# Substitutions in a nanobody against a Paenibacillus DUF7660 protein

The target, a DUF7660 family protein from Paenibacillus: MFHINPHDIKSKEDLIKFLFELRKDYHATKDDDYEWANISLEHFLESMEAWLTDSSTVPEKPDWSTFAAILLAGRDYE

The starting nanobody, numbered sequentially along its chain: DVQLQESGGGLVQAGGSLRLSCAASGSVSDFIIMGWWRQAPGKEREFVARIGSKGSTKLADSVKGRFTISIDSAENTLALQMNRLKPEDTAVYYCFALDFGQYWGQGTQVTVSS

Backbone model:
């Protein structure tokens, strides 16, 4: 299970590691009952847009943690 | 920080039912997803069910047809209805929420006797 909390992503280096682990999570999805909600690139991008539109918790000034949160929205926001 | 608190666990005979609840300090409608994971003794934590903010659901193959996940917006809770329980369902059940962060409850014990 992917366990990196976006709140812990405070630097470029943190985001690089986050992306590496997220890619590992994507490749493991076939061996895990937990499937990404959005597997296609189109749905991933659509979900990022939708979450940014719908969310009341995204800060107006983004930081490194904001990028990590948006990536998880792309994975799972429906 | 978001606080999650599970309730509804207990001891039940095989074939019985339990309903777990998870109270959240934030709105249950604002999360990217919410869900349930479980951990049996000597095993890793495993996925049970998830629900999206618009009501879409996914359940693990081992619980499909027996468990139902839902959100009660009026009570601001996530629920897991567990029917036709088996001894293999014995575990600590954890509530999970994903939003800007990942949040876990402290867990509630479910024990299914044969």
């Amino acid at each position: 299970m992917f366990h990196i909390n976006p709140h812990d992503i405070k630097s470029k280096e943190d985001l690089i590691k986050f992306l590496f682990e997220l890619r590992k999570d994507y490749h493991a999805t076939k061996d895990d009952d937990y499937e990404w909600a959005n597997i296609s690139l189109e749905h991933f991008l659509e979900s990022m847009e939708a979450w940014l539109t719908d969310s009341s918790t995204v800060p107006e000034k983004p930081d490194w943690s904001t990028f990590a949160a948006i990536l998880l929205a792309g994975r799972d926001y429906e | 920080d978001v606080q999650l608190q599970e309730s509804g666990g207990g001891l039940v005979q095989a074939g019985g039912s339990l309903r777990l609840s998870c109270a959240a300090s934030g709105s249950v409608s604002d999360f990217i997803i919410m869900g349930w994971w479980r951990q049996a003794p000597g095993k890793e934590r495993e996925f049970v069910a998830r629900i999206g903010s618009k009501g879409s659901t996914k359940l693990a193959d081992s619980v499909k047809g027996r468990f139902t996940i839902s959100i009660d917006s009026a009570e601001n809770t996530l629920a897991l209805q567990m029917n036709r329980l088996k001894p293999e369902d014995t575990a600590v059940y954890y509530c999970f929420a994903l939003d800007f962060g990942q949040y876990w409850g402290q867990g509630t014990q479910v024990t299914v006797s044969s």

Every structure and binding effect we discuss is computed rather than measured.

## R50G/Y103F

We begin with the binder's Arg50, in CDR2, which rests against target Tyr34 and hydrogen-bonds to the backbone of Glu35. Its Tyr103, in CDR3, hydrogen-bonds to target His7. If we make R50G/Y103F, the binder is predicted to bind less strongly. The mutant has no reliable pose. Both substitutions remove hydrogen-bonding groups, so either could be responsible, and the starting design remains our parent, the best design so far.

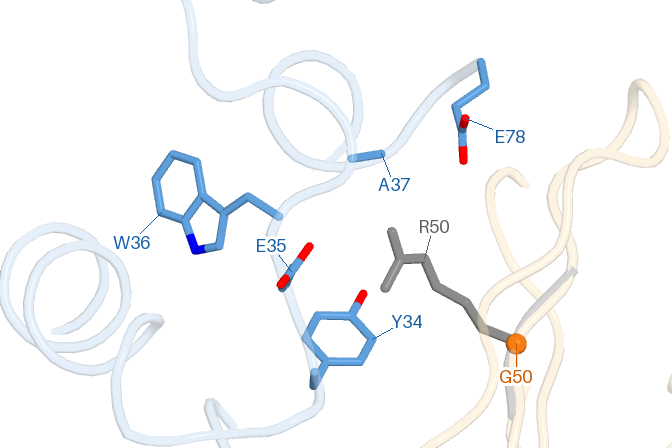
R50G laid onto the parent's pose near target Tyr34 and Glu35, with the old side chain gray, the new one orange and target residues blue. The close-ups each come from a single predicted structure, whose polar contacts are dashed; the discussion ignores those that don't recur across predictions.

## F96I

The binder's Phe96, at the base of CDR3, makes no lasting contact with the target. By the model's reckoning, F96I is about as good a binder as the parent. Isoleucine makes no lasting contact either. Elsewhere one hydrogen bond appears and two disappear, with little apparent consequence. We keep the parent.

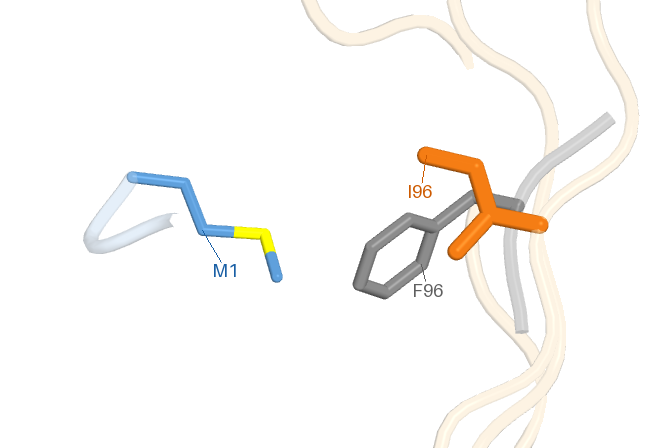
F96I, shown with target Met1.

## V28I/S53K

Val28 in the binder's CDR1 has no steady partner, and Ser53 in CDR2 only grazes target Tyr77. For V28I/S53K, the model expects binding to hold. Lys53 now lies against Tyr77, Ile28 still finds no partner, and binder Asp30 gains contacts while Tyr103 loses its hydrogen bond. So extra contacts need not add up to a better design, and the parent stays.

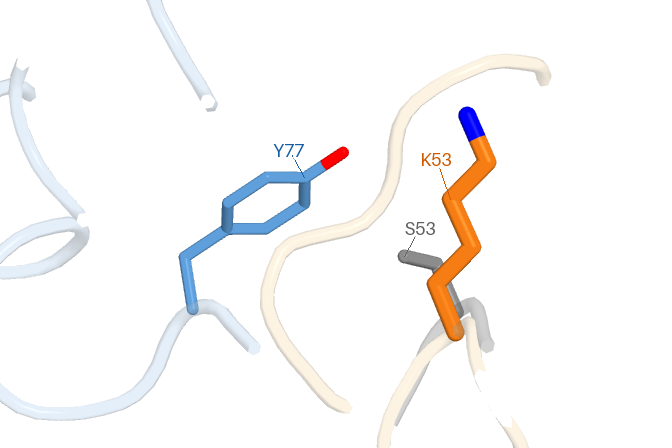
S53K beside target Tyr77.

## R50L

Now we change binder Arg50 alone, the residue that meets target Tyr34 and the Glu35 backbone. When we assess R50L, predicted binding is far weaker than the parent's. No dependable pose emerges, and we drop the mutant. Leucine offers a hydrophobic surface but cannot donate a side-chain hydrogen bond. Glycine cannot either, which suggests that this target loop needs arginine's reach and polar tip.

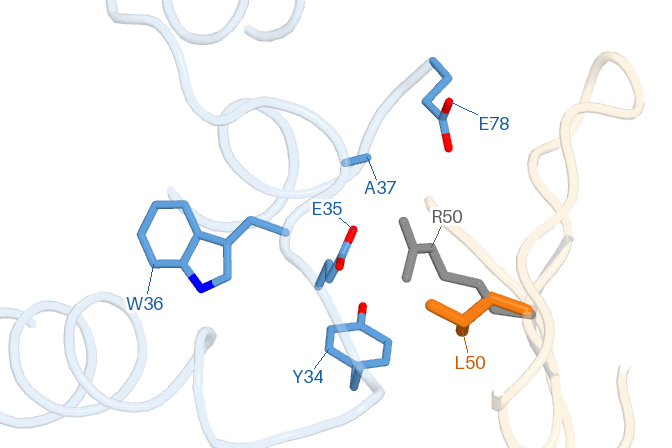
R50L laid onto the parent's pose near target Tyr34, Glu35 and Trp36.

## F100Y

Phe100, in the binder's CDR3, sits among target His7, Pro59, Ser65, Thr66 and Ala69. In the F100Y mutant, predicted recognition of the target is better. Tyrosine keeps those neighbors, adds target Thr57, and hydrogen-bonds to Ser65 and Thr66, including the latter's backbone. Binder Ile32 also reaches target Leu72, although Tyr103 loses its bond to His7. The likely lesson is that a site lined with serine and threonine rewards a polar group. F100Y becomes the parent.

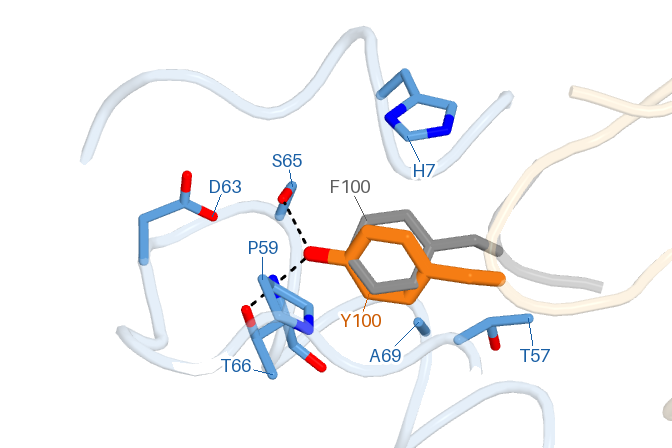
F100Y among target His7, Thr57, Pro59, Ser65, Thr66 and Ala69.

## Y100R

What about arginine in place of binder Tyr100, with its bonds to target Ser65 and Thr66? If we make Y100R, the binder should bind about as strongly, according to the model. Arg100 retains a hydrogen bond to Thr66 and lies along target Trp51 and Thr57. Apparently the ring is dispensable when another side chain supplies both packing and polarity. We stay with tyrosine.

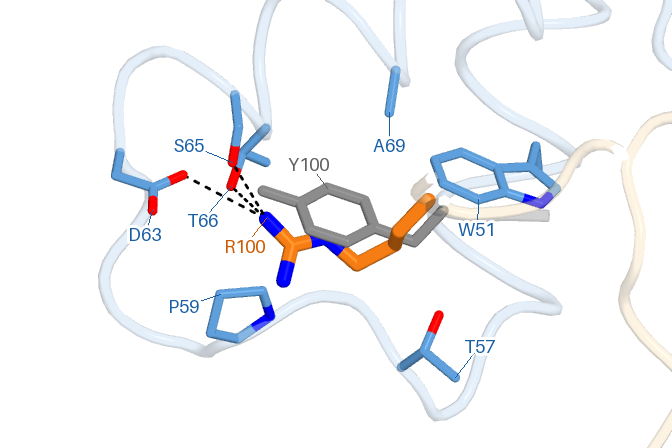
Y100R with target Trp51, Thr57, Ser65 and Thr66.

## K58R/L98D/Y103H

The binder's Lys58, in CDR2, forms a salt bridge with target Glu35. In CDR3, Leu98 leans on target Leu72 and Tyr103 just brushes His7. By the model's reckoning, K58R/L98D/Y103H is a far weaker binder than the parent. It cannot be placed with confidence, and we set it aside. Putting a charge against hydrophobic Leu72 is a plausible cause, but we cannot separate the three substitutions.

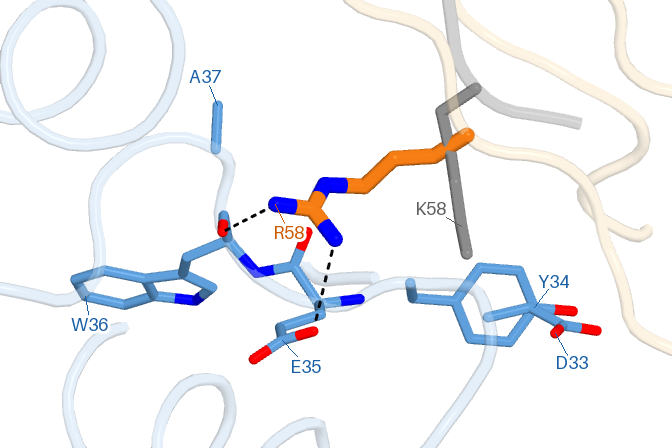
K58R near target Asp33, Tyr34 and Glu35.

## L98R/Y100L/Y103W

Here all three substitutions fall in CDR3, where Leu98 meets target Leu72, Tyr100 bonds to target Ser65 and Thr66, and Tyr103 grazes target His7. For L98R/Y100L/Y103W, the model expects binding to fall steeply. The pose is uncertain. Again position 98 takes a charge, while position 100 loses its hydroxyl and 103 grows bulkier. Any of these might contribute, and none is kept.

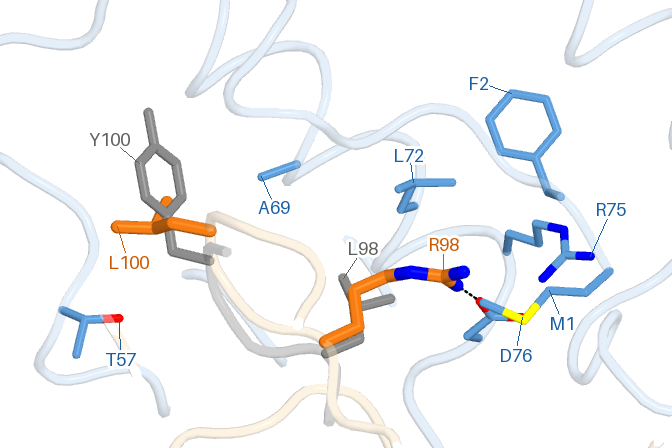
Y100L and L98R with target Thr57, Ala69, Leu72, Arg75 and Asp76.

## I32A/K58R

Ile32 in the binder's CDR1 nestles among target Trp51, Leu72, Ala73, Asp76 and Tyr77, while binder Lys58 pairs with target Glu35. Assessed for binding, I32A/K58R is predicted to be far weaker than the parent. There is no trustworthy pose to inspect. Alanine probably leaves a largely hydrophobic patch unfilled, although K58R may share the blame. The parent stands.

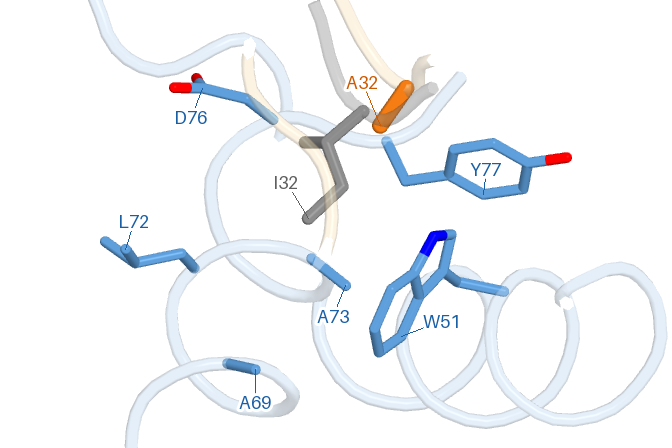
I32A laid onto the parent's pose among target Trp51, Leu72, Ala73, Asp76 and Tyr77.

## F31V/D99W/Q102K

Phe31 in the binder's CDR1 makes only glancing contact with target Tyr77. In CDR3, Asp99 hydrogen-bonds to target Thr57, and Gln102 lies against target His3 and Asn5, bonding to Asn5 through its own backbone. In F31V/D99W/Q102K, predicted recognition is much poorer. The model settles on no convincing pose. Tryptophan might crowd the space at 99, or lysine might disturb the contacts at 102, but we cannot tell. We discard all three.

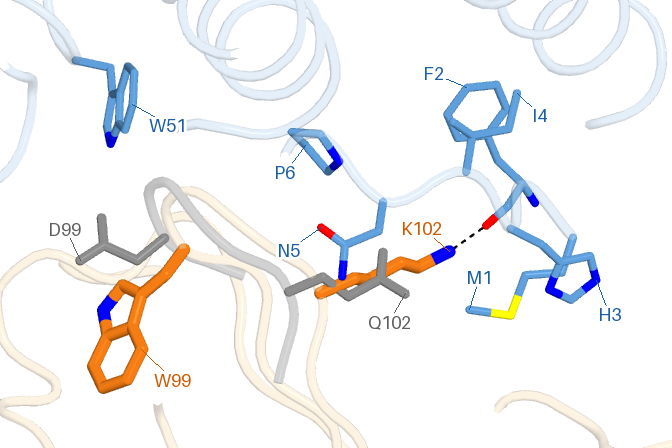
Q102K and D99W with target Met1 through Pro6, and Trp51.

## S56G/K58R/Y100F

In the binder's CDR2, Ser56 hydrogen-bonds to target Glu78 and Lys58 pairs with target Glu35; in CDR3, Tyr100 bonds to target Ser65 and Thr66. If we make S56G/K58R/Y100F, the binder is expected to bind less strongly. Yet Gly56 still bonds to Glu78, backbone to backbone, and Arg58 bridges both glutamates. Phe100 bonds to target His7 through its backbone but loses the bonds to Ser65 and Thr66. That loss fits what we saw with F100Y, though it is not isolated here. We keep the parent.

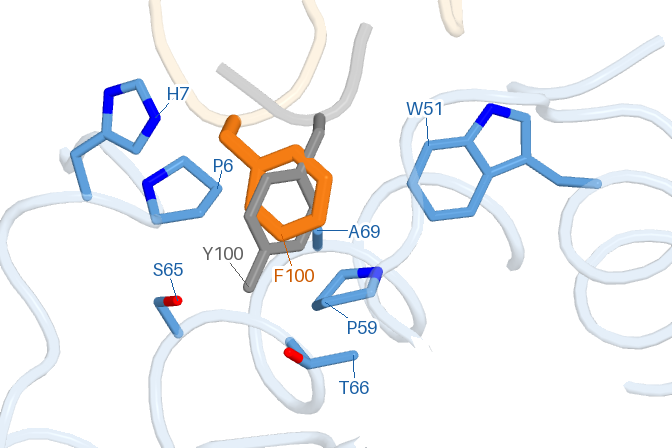
Y100F with target His7, Trp51, Ser65, Thr66 and Ala69.

## Y100H

Next, histidine alone replaces binder Tyr100, the partner of target Ser65 and Thr66. By the model's reckoning, Y100H binds about as well as the parent. His100 hydrogen-bonds to target His7 instead, and contacts Trp51, Thr57, Val58, Pro59, Ser65 and Ala69. This site seems to offer polar residues several alternative partners. Tyrosine stays in the parent.

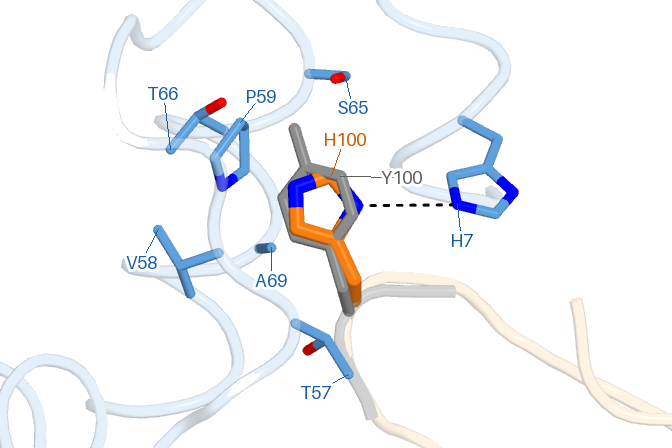
Y100H among target His7, Thr57, Val58, Pro59, Ser65 and Ala69.

## K58I

Now we take binder Lys58 by itself, with its salt bridge to target Glu35. For K58I, the model expects binding to fall. Isoleucine only skims target Asp33 and Glu35, and binder Ile33, Trp37 and Phe47 lose packing against the same loop. The lysine probably helps hold this acidic loop against the binder, so we retain it.

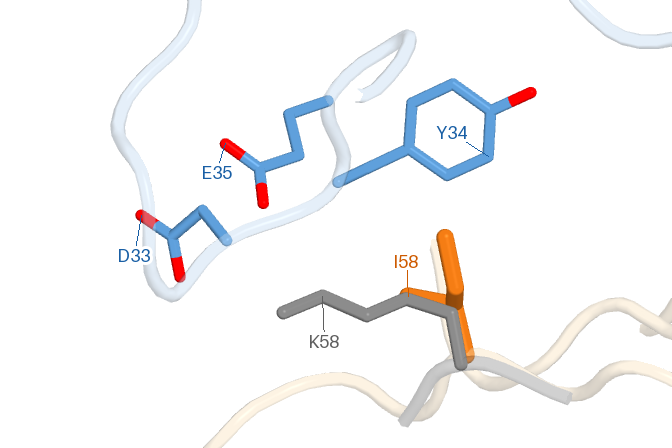
K58I near target Asp33, Tyr34 and Glu35.

## F96Q/D99L/Y100T

Back in CDR3, Phe96 scarcely meets target His3, Asp99 bonds to target Thr57, and Tyr100 bonds to target Ser65 and Thr66. When we assess F96Q/D99L/Y100T, predicted binding is stronger than the parent's. Gln96 has no steady partner, and Leu99 only brushes target Trp51 and Ala69. Thr100 bonds through its backbone to target His7 and sits against Trp51, Thr57 and Val58.

Farther away, binder Arg45 reaches target Phe2, while binder Arg50 and Lys58 gain bonds to the backbone of target Tyr34 and Asp33, respectively. The binder may be seating itself better overall, but the local contacts do not explain the gain, and no single substitution can claim it. All three go into the new parent.

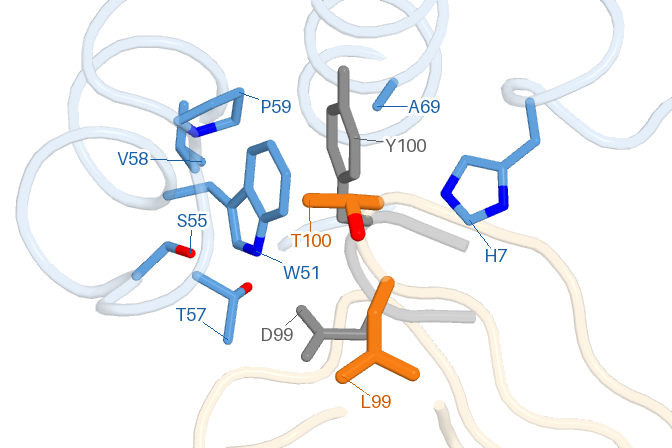
Y100T and D99L with target His7, Trp51, Thr57, Val58 and Ala69.

## F31M/G52R

The binder's Phe31 lightly touches target Trp51 and Tyr77, and Gly52 in CDR2 has no steady contact. In F31M/G52R, predicted recognition is poorer. Met31 still grazes Tyr77. Arg52 gains a salt bridge to target Asp76 and a bond to the Glu35 backbone, but also approaches the positive charge of target Arg75. Binder Ile32, Trp37 and Arg45 each lose a packing contact. Repulsion and crowding may outweigh the new bonds, though Met31 could matter too. We keep the parent.

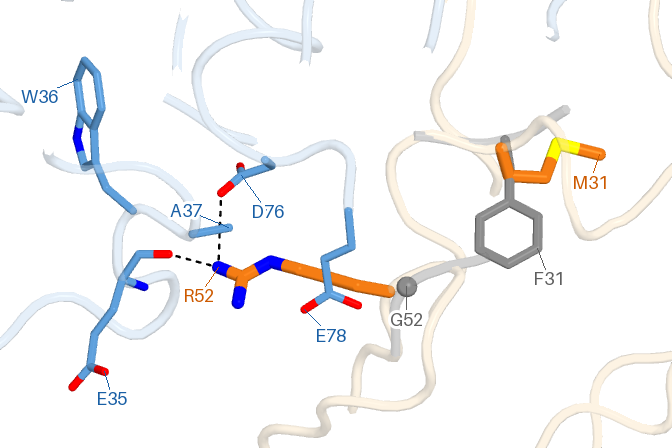
G52R and F31M with target Glu35, Ala37, Asp76 and Glu78.

## I33V/L99D

Ile33 in the binder's CDR1 rests on target Asp76, and Leu99 in CDR3 makes only faint contact with target Trp51 and Ala69. If we make I33V/L99D, the binder is predicted to bind more strongly. Valine keeps the Asp76 contact, and the restored Asp99 hydrogen-bonds to target Trp51 and Thr57. Target Asp54 gains a salt bridge with binder Lys54, though it also nears the like charge of binder Asp30. Aspartate's bonds are an appealing explanation, but valine may contribute. We carry both forward.

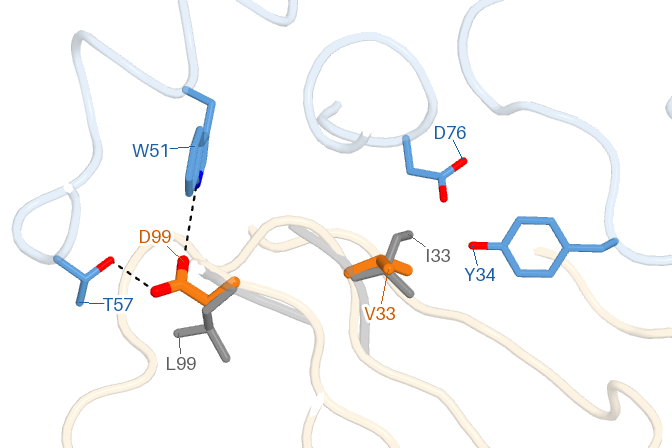
L99D and I33V with target Tyr34, Trp51, Thr57 and Asp76.

## What the target wants

That mutant is our best design overall. It differs from the start by I33V/F96Q/F100T, has a confidently modelled interface, and is predicted to bind far better.

Its sequence: DVQLQESGGGLVQAGGSLRLSCAASGSVSDFIVMGWWRQAPGKEREFVARIGSKGSTKLADSVKGRFTISIDSAENTLALQMNRLKPEDTAVYYCQALDTGQYWGQGTQVTVSS

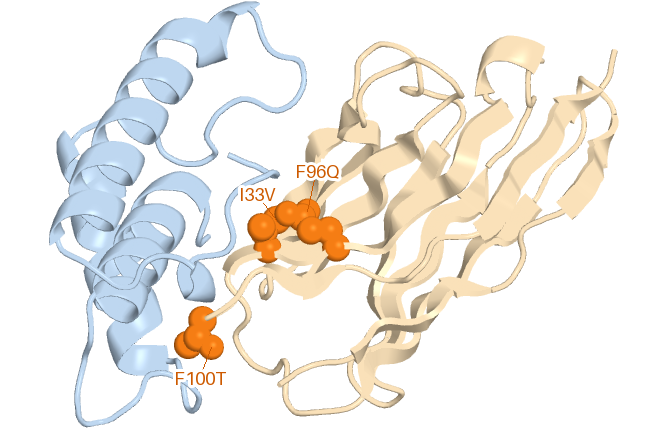
The final complex, with the target pale blue, the binder pale orange and side chains that differ from the start as orange spheres.

The predictions favor positive side chains facing the target's acidic loop from Asp33 to Glu35: arginine at binder position 50 and lysine at 58, supported by framework Trp37 and Phe47 against target Tyr34. Aliphatic replacements at 50 and 58 each weaken predicted binding. Arginine at 58 appears only in combinations, all unfavorable.

Against the target's helices, the predictions favor hydrophobic Ile32, by Trp51 and Ala73, and Leu98, by Leu72, although we changed these only alongside other positions. In CDR3, they favor Asp99 bonding to target Trp51 and Thr57, and a polar residue at 100. Tyrosine, arginine and histidine do comparably there, and threonine serves in the best design. Binder Gln102 adds bonds along the target's N-terminal segment.

The things to avoid, with less certainty because they come from combined substitutions, are shrinking position 32, placing a charge at 98, and introducing bulk at 52 or 99. Above all, the predictions favor preserving the charged and hydrophobic anchors together over simply adding contacts.